The target is the bacterial copper chaperone CopZ.

Target sequence: MTKTYNITGMKCQGCVNTVTEKLSAVKGVDKVQVDLENKQVTIEGKPWKWSLKRALKGTKFELGDEI

Starting nanobody, numbered sequentially along the chain: QVQLVESGGGLVQPGGSLRLSCAASGSIFSMSIIGWYRQAPGKQRELVAHISSGGRTAYADSVKGRFTISRDNAKNTVYLQMNSLKPEDTAVYYCNEMPYYLARITASDVPEGASWGQGTQVTVSS

Backbone model:
């Protein structure tokens, strides 16, 4: 299962690395690909969206709507 | 894309060990996911291990338990420690940036359109 989400707060490669680290730790995630230019993240696997949102808690990044 | 330089290859007997190094020019290296790949003669290039900027690792099943990937961000270097080497590990080894994180590696996880360095030859032979 592959889903793409908007994500806010990313401005640089350091942000991409942080988002990647946080989302890759979520159970059920098989692949994380961040698109800095379009402010999007693509997730493969079977994670719950709520778990993805929780993984970003405490950061300036926010997981948005599925595209 | 910043060029990465592979080194540390050589000729080794089965059961031997080698440590490969992947050195980057500049500091971009600490900001990205680095993968080690290999290509045996007549075969497609395959991903064998990767390490994220934060130190999360993954390995192909064929090398799991024998290879260890690590990084030293102060030196802009990623290492591949290869233990218990087998003849089937014979290949040119390359490192490169990865555009994504993978929890599990399959042989076909090679980024399209990537630029590759010269690699470093590893030969496992009695």
């Amino acid at each position: 299962m592959t889903k793409t989400y908007n994500i806010t707060g990313m401005k640089c490669q350091g942000c991409v690395n942080t988002v990647t680290e946080k989302l890759s730790a979520v159970k059920g995630v098989d692949k994380v690909q961040v698109d800095l230019e379009n402010k999007q993240v693509t997730i493969e696997g079977k994670p719950w969206k709520w778990s993805l949102k929780r993984a970003l808690k405490g950061t300036k990044f926010e997981l948005g709507d599925e595209i | 894309q910043v060029q990465l330089v592979e080194s540390g290859g050589g000729l080794v007997q089965p059961g031997g060990s080698l440590r490969l190094s992947c050195a980057a020019s500049g500091s971009i290296f600490s900001m990205s996911i680095i993968g080690w790949y290999r290509q045996a003669p007549g075969k497609q290039r395959e991903l064998v291990a990767h390490i994220s900027s934060g130190g999360r690792t993954a390995y192909a099943d064929s090398v799991k338990g024998r290879f260890t990937i690590s990084r030293d961000n102060a030196k802009n270097t990623v290492y591949l420690q290869m233990n218990s080497l087998k003849p089937e590990d014979t290949a040119v080894y390359y490192c490169n940036e990865m555009p994504y994180y993978l929890a599990r590696i399959t042989a076909s996880d090679v980024p399209e359109g990537a630029s590759w360095g010269q690699g470093t030859q590893v030969t496992v032979s009695s």

All structures and binding effects here are computed predictions, and experiments might show something different.

## Trial 1: Three neighbours in CDR3

The binder swaps Y100->F/Y101->K/L102->F are predicted to destabilize the complex severely. In the starting design, Y100 rests against target K31 and Q33, and L102 against K31. Y101 contacts target S24 and V32 and forms a backbone hydrogen bond with V32. The variant has no reliably modelled placement, and the loss cannot be assigned to any one swap. The starting sequence remains the working design, on which the next trial builds.

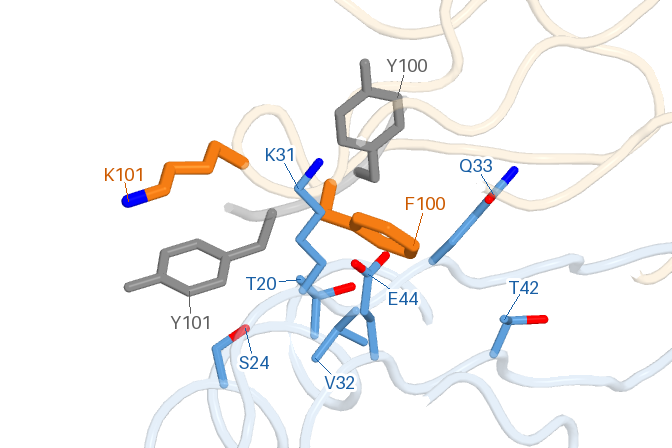
Y101->K and Y100->F near target S24, K31, V32 and Q33, with old side chains gray, new ones orange and target residues blue. Only one of the repeated predictions is pictured each time, with dashes for its possible hydrogen bonds; the discussion ignores those that don't recur across predictions.

## Trial 2: An acid at position 55

G55->D is predicted to leave the stability of the complex essentially unchanged. This CDR2 glycine only grazes target E21, and aspartate finds no lasting partner, suggesting a position at the margin of the interface. The working design keeps G55.

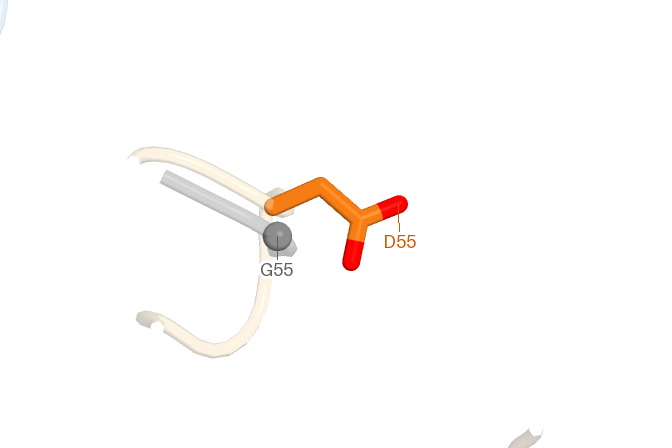
G55->D, with no target residue close enough to be drawn.

## Trial 3: Swaps across CDR1 and CDR3

Together, S32->D/P99->I/L102->M are predicted to destabilize the complex, and they are dropped. Beforehand, binder S32 and P99 merely brush target N17 and Q33, respectively, while L102 leans on target K31. The variant cannot be placed with confidence, so its contacts offer no explanation.

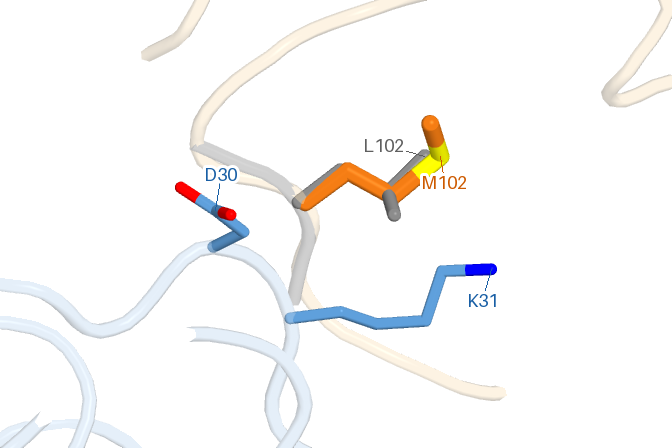
L102->M beside target D30 and K31.

## Trial 4: Glutamine at position 101

Y101->Q is predicted to destabilize the complex greatly, so tyrosine stays. Y101 lies against target S24 and V32, whereas the glutamine variant has no dependable binding geometry. Glutamine could in principle make the same backbone hydrogen bond to V32, which suggests that the aromatic ring helps seat this part of CDR3.

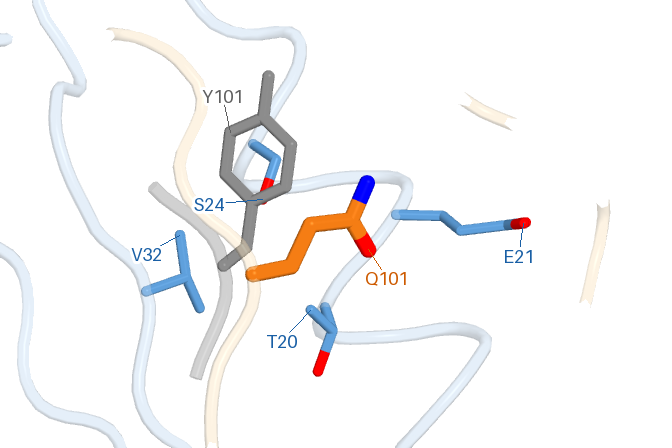
Y101->Q among target T20, E21, S24 and V32.

## Trial 5: Tryptophan at position 54

G54->W is predicted to stabilize the complex and enters the working design. Glycine offers a backbone hydrogen bond to target E21; tryptophan instead lays its indole against T20 and E21 on the target helix.

Nearby, binder S52 loses its hydrogen bond to E21, and binder R56 trades its packing against target S24 and A25 for a hydrogen bond to the S24 backbone. The surface covered by the broad ring plausibly outweighs these losses.

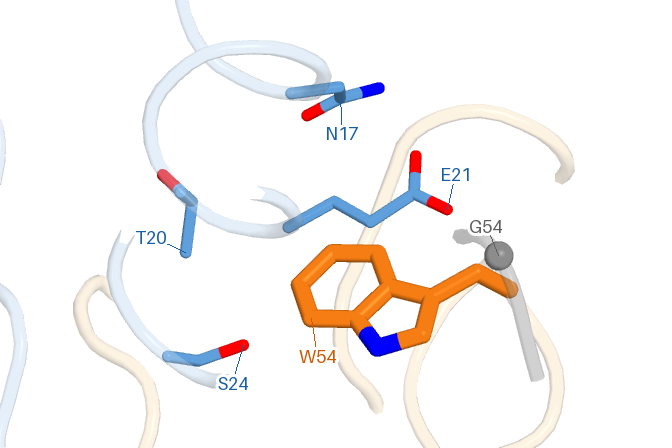
G54->W alongside target N17, T20, E21 and S24.

## Trial 6: Leucine at position 54

The swap W54->L is predicted to destabilize the complex sharply, and W54 is retained. Where tryptophan covers target T20 and E21, leucine yields no trustworthy arrangement. Hydrophobicity alone appears insufficient: a flat ring may fit this polar helix surface in a way that a branched side chain cannot.

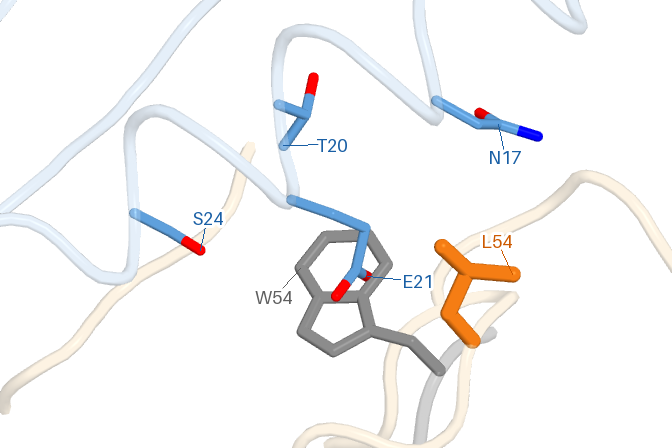
W54->L next to target N17, T20, E21 and S24.

## Trial 7: Threonines and a tryptophan in CDR3

P99->T/Y101->W/L102->T is predicted to stabilize the complex, and all three swaps are carried forward. T99 only skims target Q33 and V34. W101 preserves the contact with target S24 and the backbone pairing with V32. T102 still lies against target K31 and adds a hydrogen bond to the backbone of D30, something a leucine side chain cannot supply.

Elsewhere, binder S53 gains a hydrogen bond to target N17, and binder D109 a salt bridge to K31. These polar links may contribute, but no swap can be credited alone.

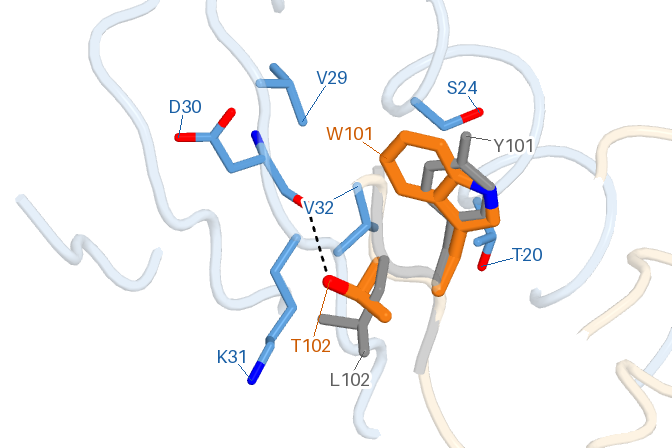
Y101->W and L102->T with target T20, S24, D30, K31 and V32.

## Trial 8: Glycine at position 54

The reversion W54->G is predicted to destabilize the complex. The indole's contacts with target N17, T20 and E21 give way to a backbone hydrogen bond to E21. Binder S52, R56 and R104 regain contacts with target E21, A25 and D30, respectively, while the S53 hydrogen bond and D109 salt bridge disappear. The restored interactions apparently do not compensate, and the working design keeps W54.

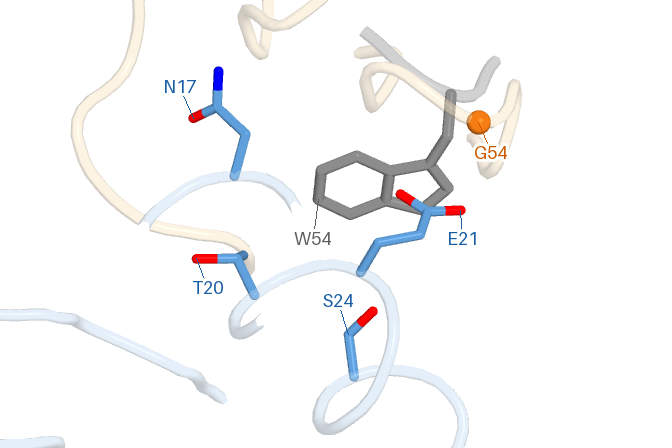
W54->G near target N17, T20, E21 and S24.

## Trial 9: Small polar residues in CDR3

In combination, Y100->S/T102->N/D109->S are predicted to destabilize the complex severely and are set aside. All three original residues engage target K31, Y100 and T102 through packing and D109 through charge. Changing them together may strip away that support, although the variant's placement is too uncertain to show it.

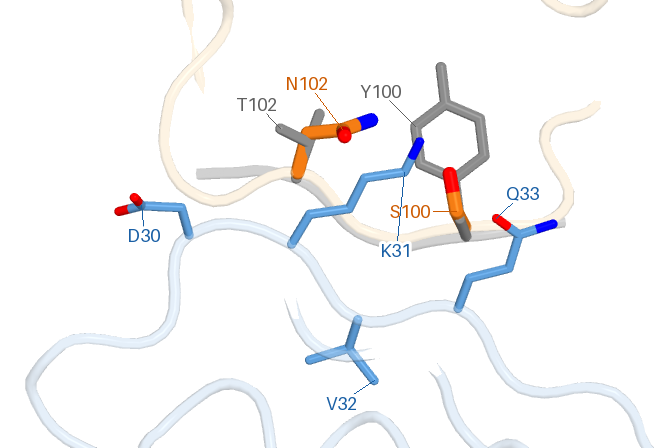
Y100->S and T102->N along target D30, K31, V32 and Q33.

## Trial 10: Arginine at position 100

On its own, Y100->R is predicted to destabilize the complex strongly, so Y100 remains. Tyrosine spans target K31 and Q33, but no convincing bound arrangement emerges with arginine. Losing the ring and bringing a positive charge near K31 are both plausible costs.

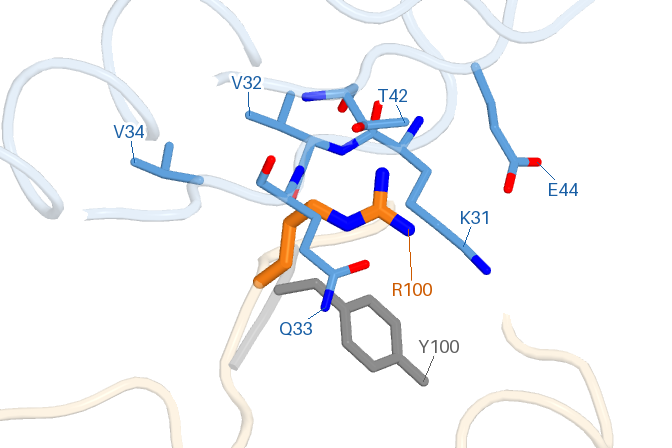
Y100->R, laid onto the earlier design's pose, near target K31, Q33, T42 and E44.

## Trial 11: Swaps across CDR2 and CDR3

R56->Y/T99->S/T102->S is predicted to destabilize the complex greatly and is not adopted. R56 hydrogen-bonds to target S24, including its backbone, whereas Y56 makes only glancing contact with S24 and A25. Binder position 99 stays marginal, and S102 keeps the contact with target K31 but lacks the bond to the D30 backbone. Lost hydrogen bonds in either loop could account for the result.

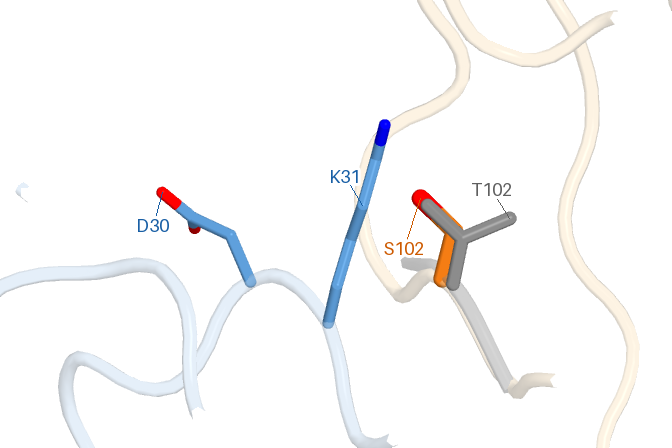
T102->S beside target D30 and K31.

## Trial 12: An acid at position 102

The single swap T102->D is predicted to destabilize the complex sharply, and threonine stays. Aspartate still touches target K31, but forms no salt bridge with it and loses the hydrogen bond to the D30 backbone. A carboxylate cannot donate a hydrogen bond as a hydroxyl can, and it may also be repelled by target D30.

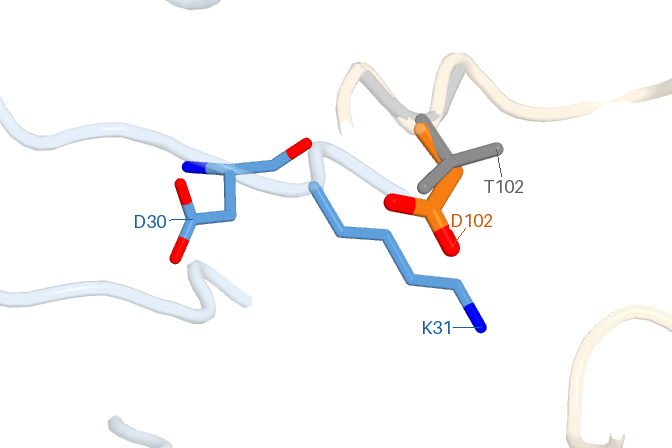
T102->D next to target D30 and K31.

## Trial 13: Positions 53, 56 and 109

S53->Y/R56->T/D109->N is predicted to destabilize the complex, leaving the working design as it is. In place of serine's hydrogen bond to target N17, Y53 rests on N17 and bonds to E21. T56 and N109, however, have no persistent partners, so the hydrogen bonds to target S24 and the salt bridge to K31 are gone. These losses may exceed anything the new ring provides.

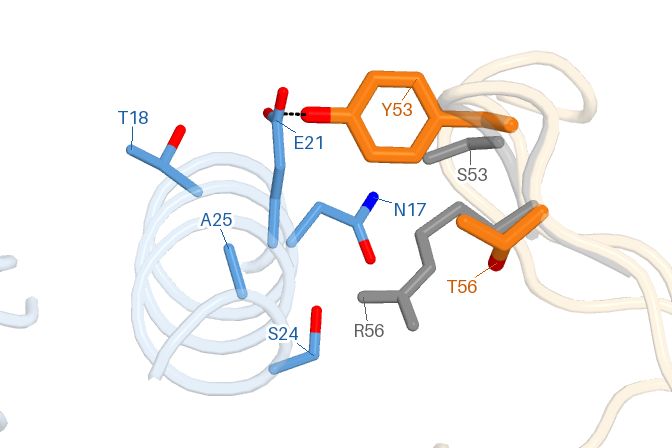
S53->Y and R56->T near target N17, E21, S24 and A25.

## Trial 14: Glutamine at position 100

Y100->Q is predicted to destabilize the complex severely and is discarded. Glutamine reaches the same target residues as tyrosine, K31 and Q33, so the contacts alone do not explain the difference. A narrow, flexible side chain may cover them less effectively than a rigid ring.

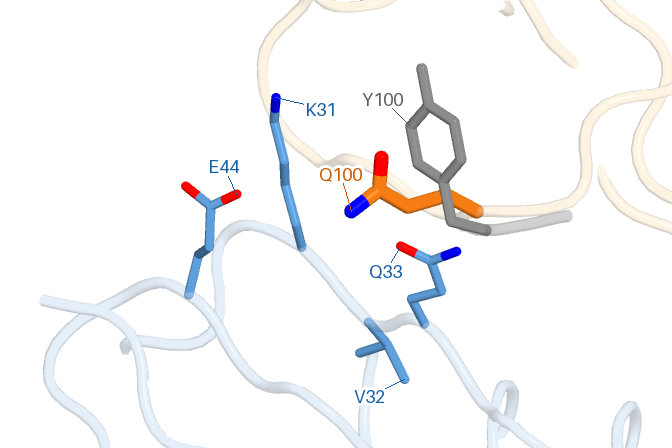
Y100->Q with target K31, V32, Q33 and E44.

## Trial 15: A longer acid at position 109

D109->E is predicted to destabilize the complex, so aspartate is kept. Both acids form the salt bridge with target K31. Elsewhere, binder R104 gains a salt bridge to target D30, and binder S53 loses its bond to target N17. This exchange gives no clear explanation, though the longer side chain may be costlier to hold in position.

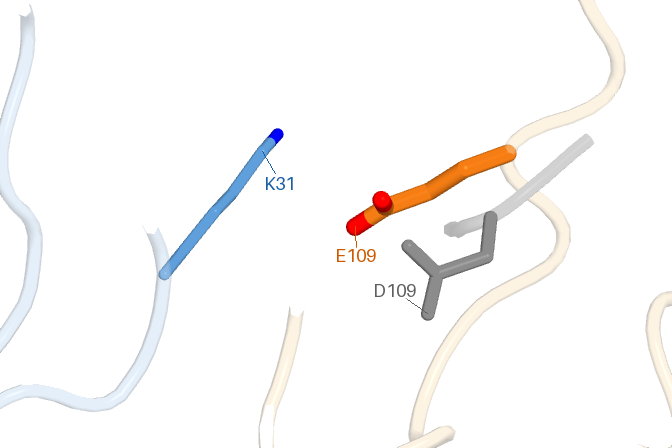
D109->E beside target K31.

## Trial 16: Glycine at position 32

S32->G is predicted to stabilize the complex and joins the working design. The CDR1 serine has no consistent target contact, and glycine only brushes target Q13 and N17, while binder S53 loses its hydrogen bond to N17. Direct contacts do not account for the gain. Removing the side chain may let the loop settle more comfortably beside the helix.

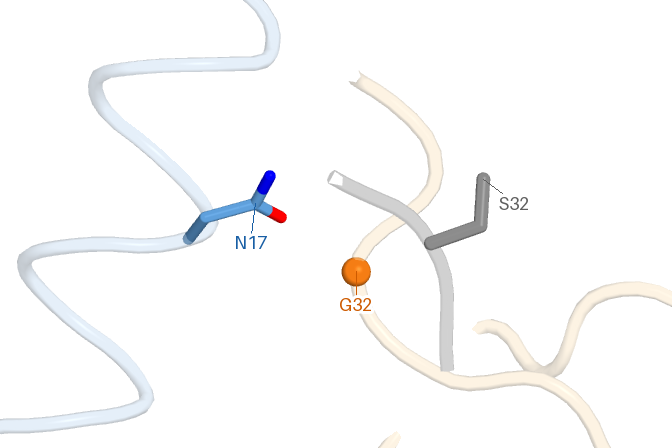
S32->G near target N17.

## Trial 17: Histidine at position 100

The swap Y100->H is predicted to destabilize the complex strongly and is not kept. Histidine still lies against target K31 and Q33, but a hydrogen bond that binder T99 now makes to Q33 in the working design is lost. The smaller, more polar ring may cover the strand less well and shift its neighbour.

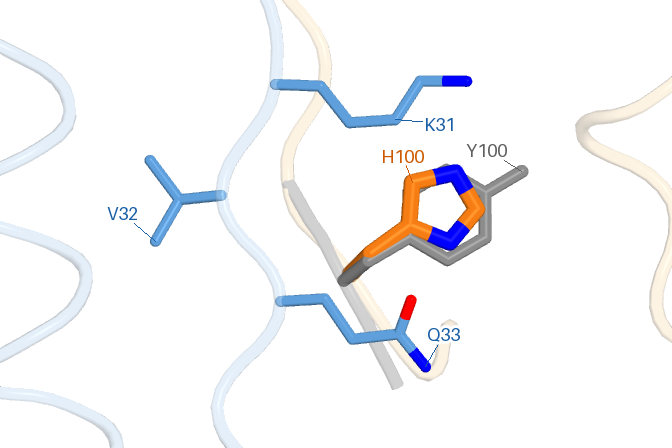
Y100->H alongside target K31, V32 and Q33.

## Trial 18: Tryptophan at position 100

Y100->W is predicted to destabilize the complex greatly, and tyrosine is retained. The indole keeps the contacts with target K31 and Q33, yet binder T99 loses its bond to Q33 and binder W54 its contact with target N17. A bulkier ring may disturb how both loops sit. Taken with the other swaps here, this suggests a preference for tyrosine's particular shape and chemistry.

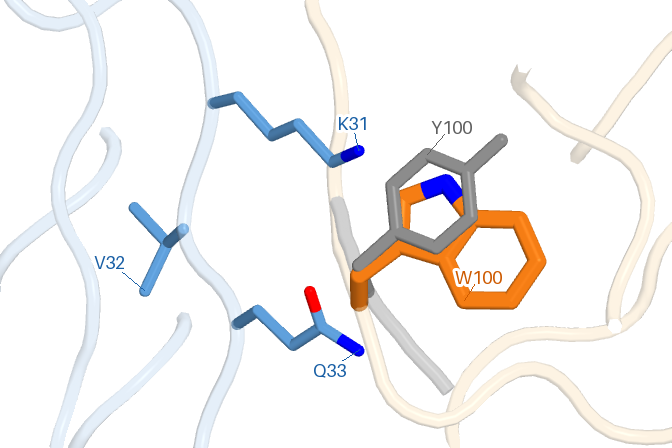
Y100->W near target K31, V32 and Q33.

## What the predictions favor

The best design carries S32->G/G54->W/P99->T/Y101->W/L102->T, from trials 5, 7 and 16. Together these swaps are predicted to stabilize the complex greatly relative to the start, with a confidently modelled interface.

Final sequence: QVQLVESGGGLVQPGGSLRLSCAASGSIFSMGIIGWYRQAPGKQRELVAHISSWGRTAYADSVKGRFTISRDNAKNTVYLQMNSLKPEDTAVYYCNEMTYWTARITASDVPEGASWGQGTQVTVSS

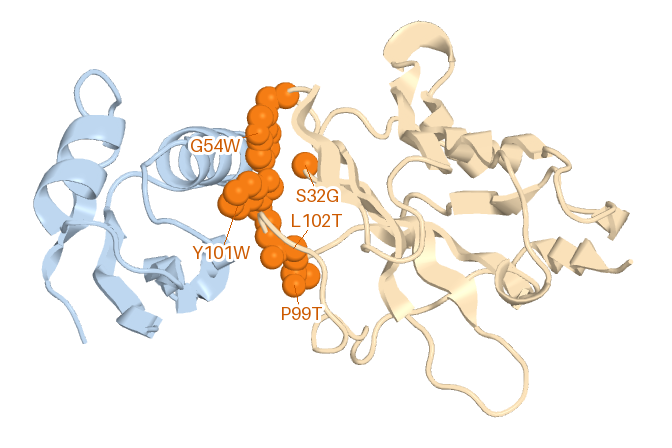
The whole final complex, with the target pale blue, the binder pale orange and side chains that differ from the start as orange spheres.

Along the CopZ strand, the predictions favor a CDR3 that pairs backbone to backbone, binder W101 with target V32 and binder A103 with target D30. They favor an aromatic residue at binder position 101, tyrosine at 100 across target K31 and Q33, and aspartate at 109 opposite K31. Threonines suit 99 and 102, though they arrive only as part of a group. In the final model T99 hydrogen-bonds to Q33, while T102 retains just its packing against K31.

Along the target helix, the favored binder has a broad indole at 54 over N17, T20 and E21, with glycine at 32 nearby. Its R56 hydrogen-bonds to target S24 and seems worth keeping, although it is never changed alone.

The predictions argue against leucine or glycine at binder position 54, glutamine at 101, aspartate at 102 and glutamate at 109. They most consistently disfavor replacing Y100, where arginine, glutamine, histidine and tryptophan each carry a large predicted cost.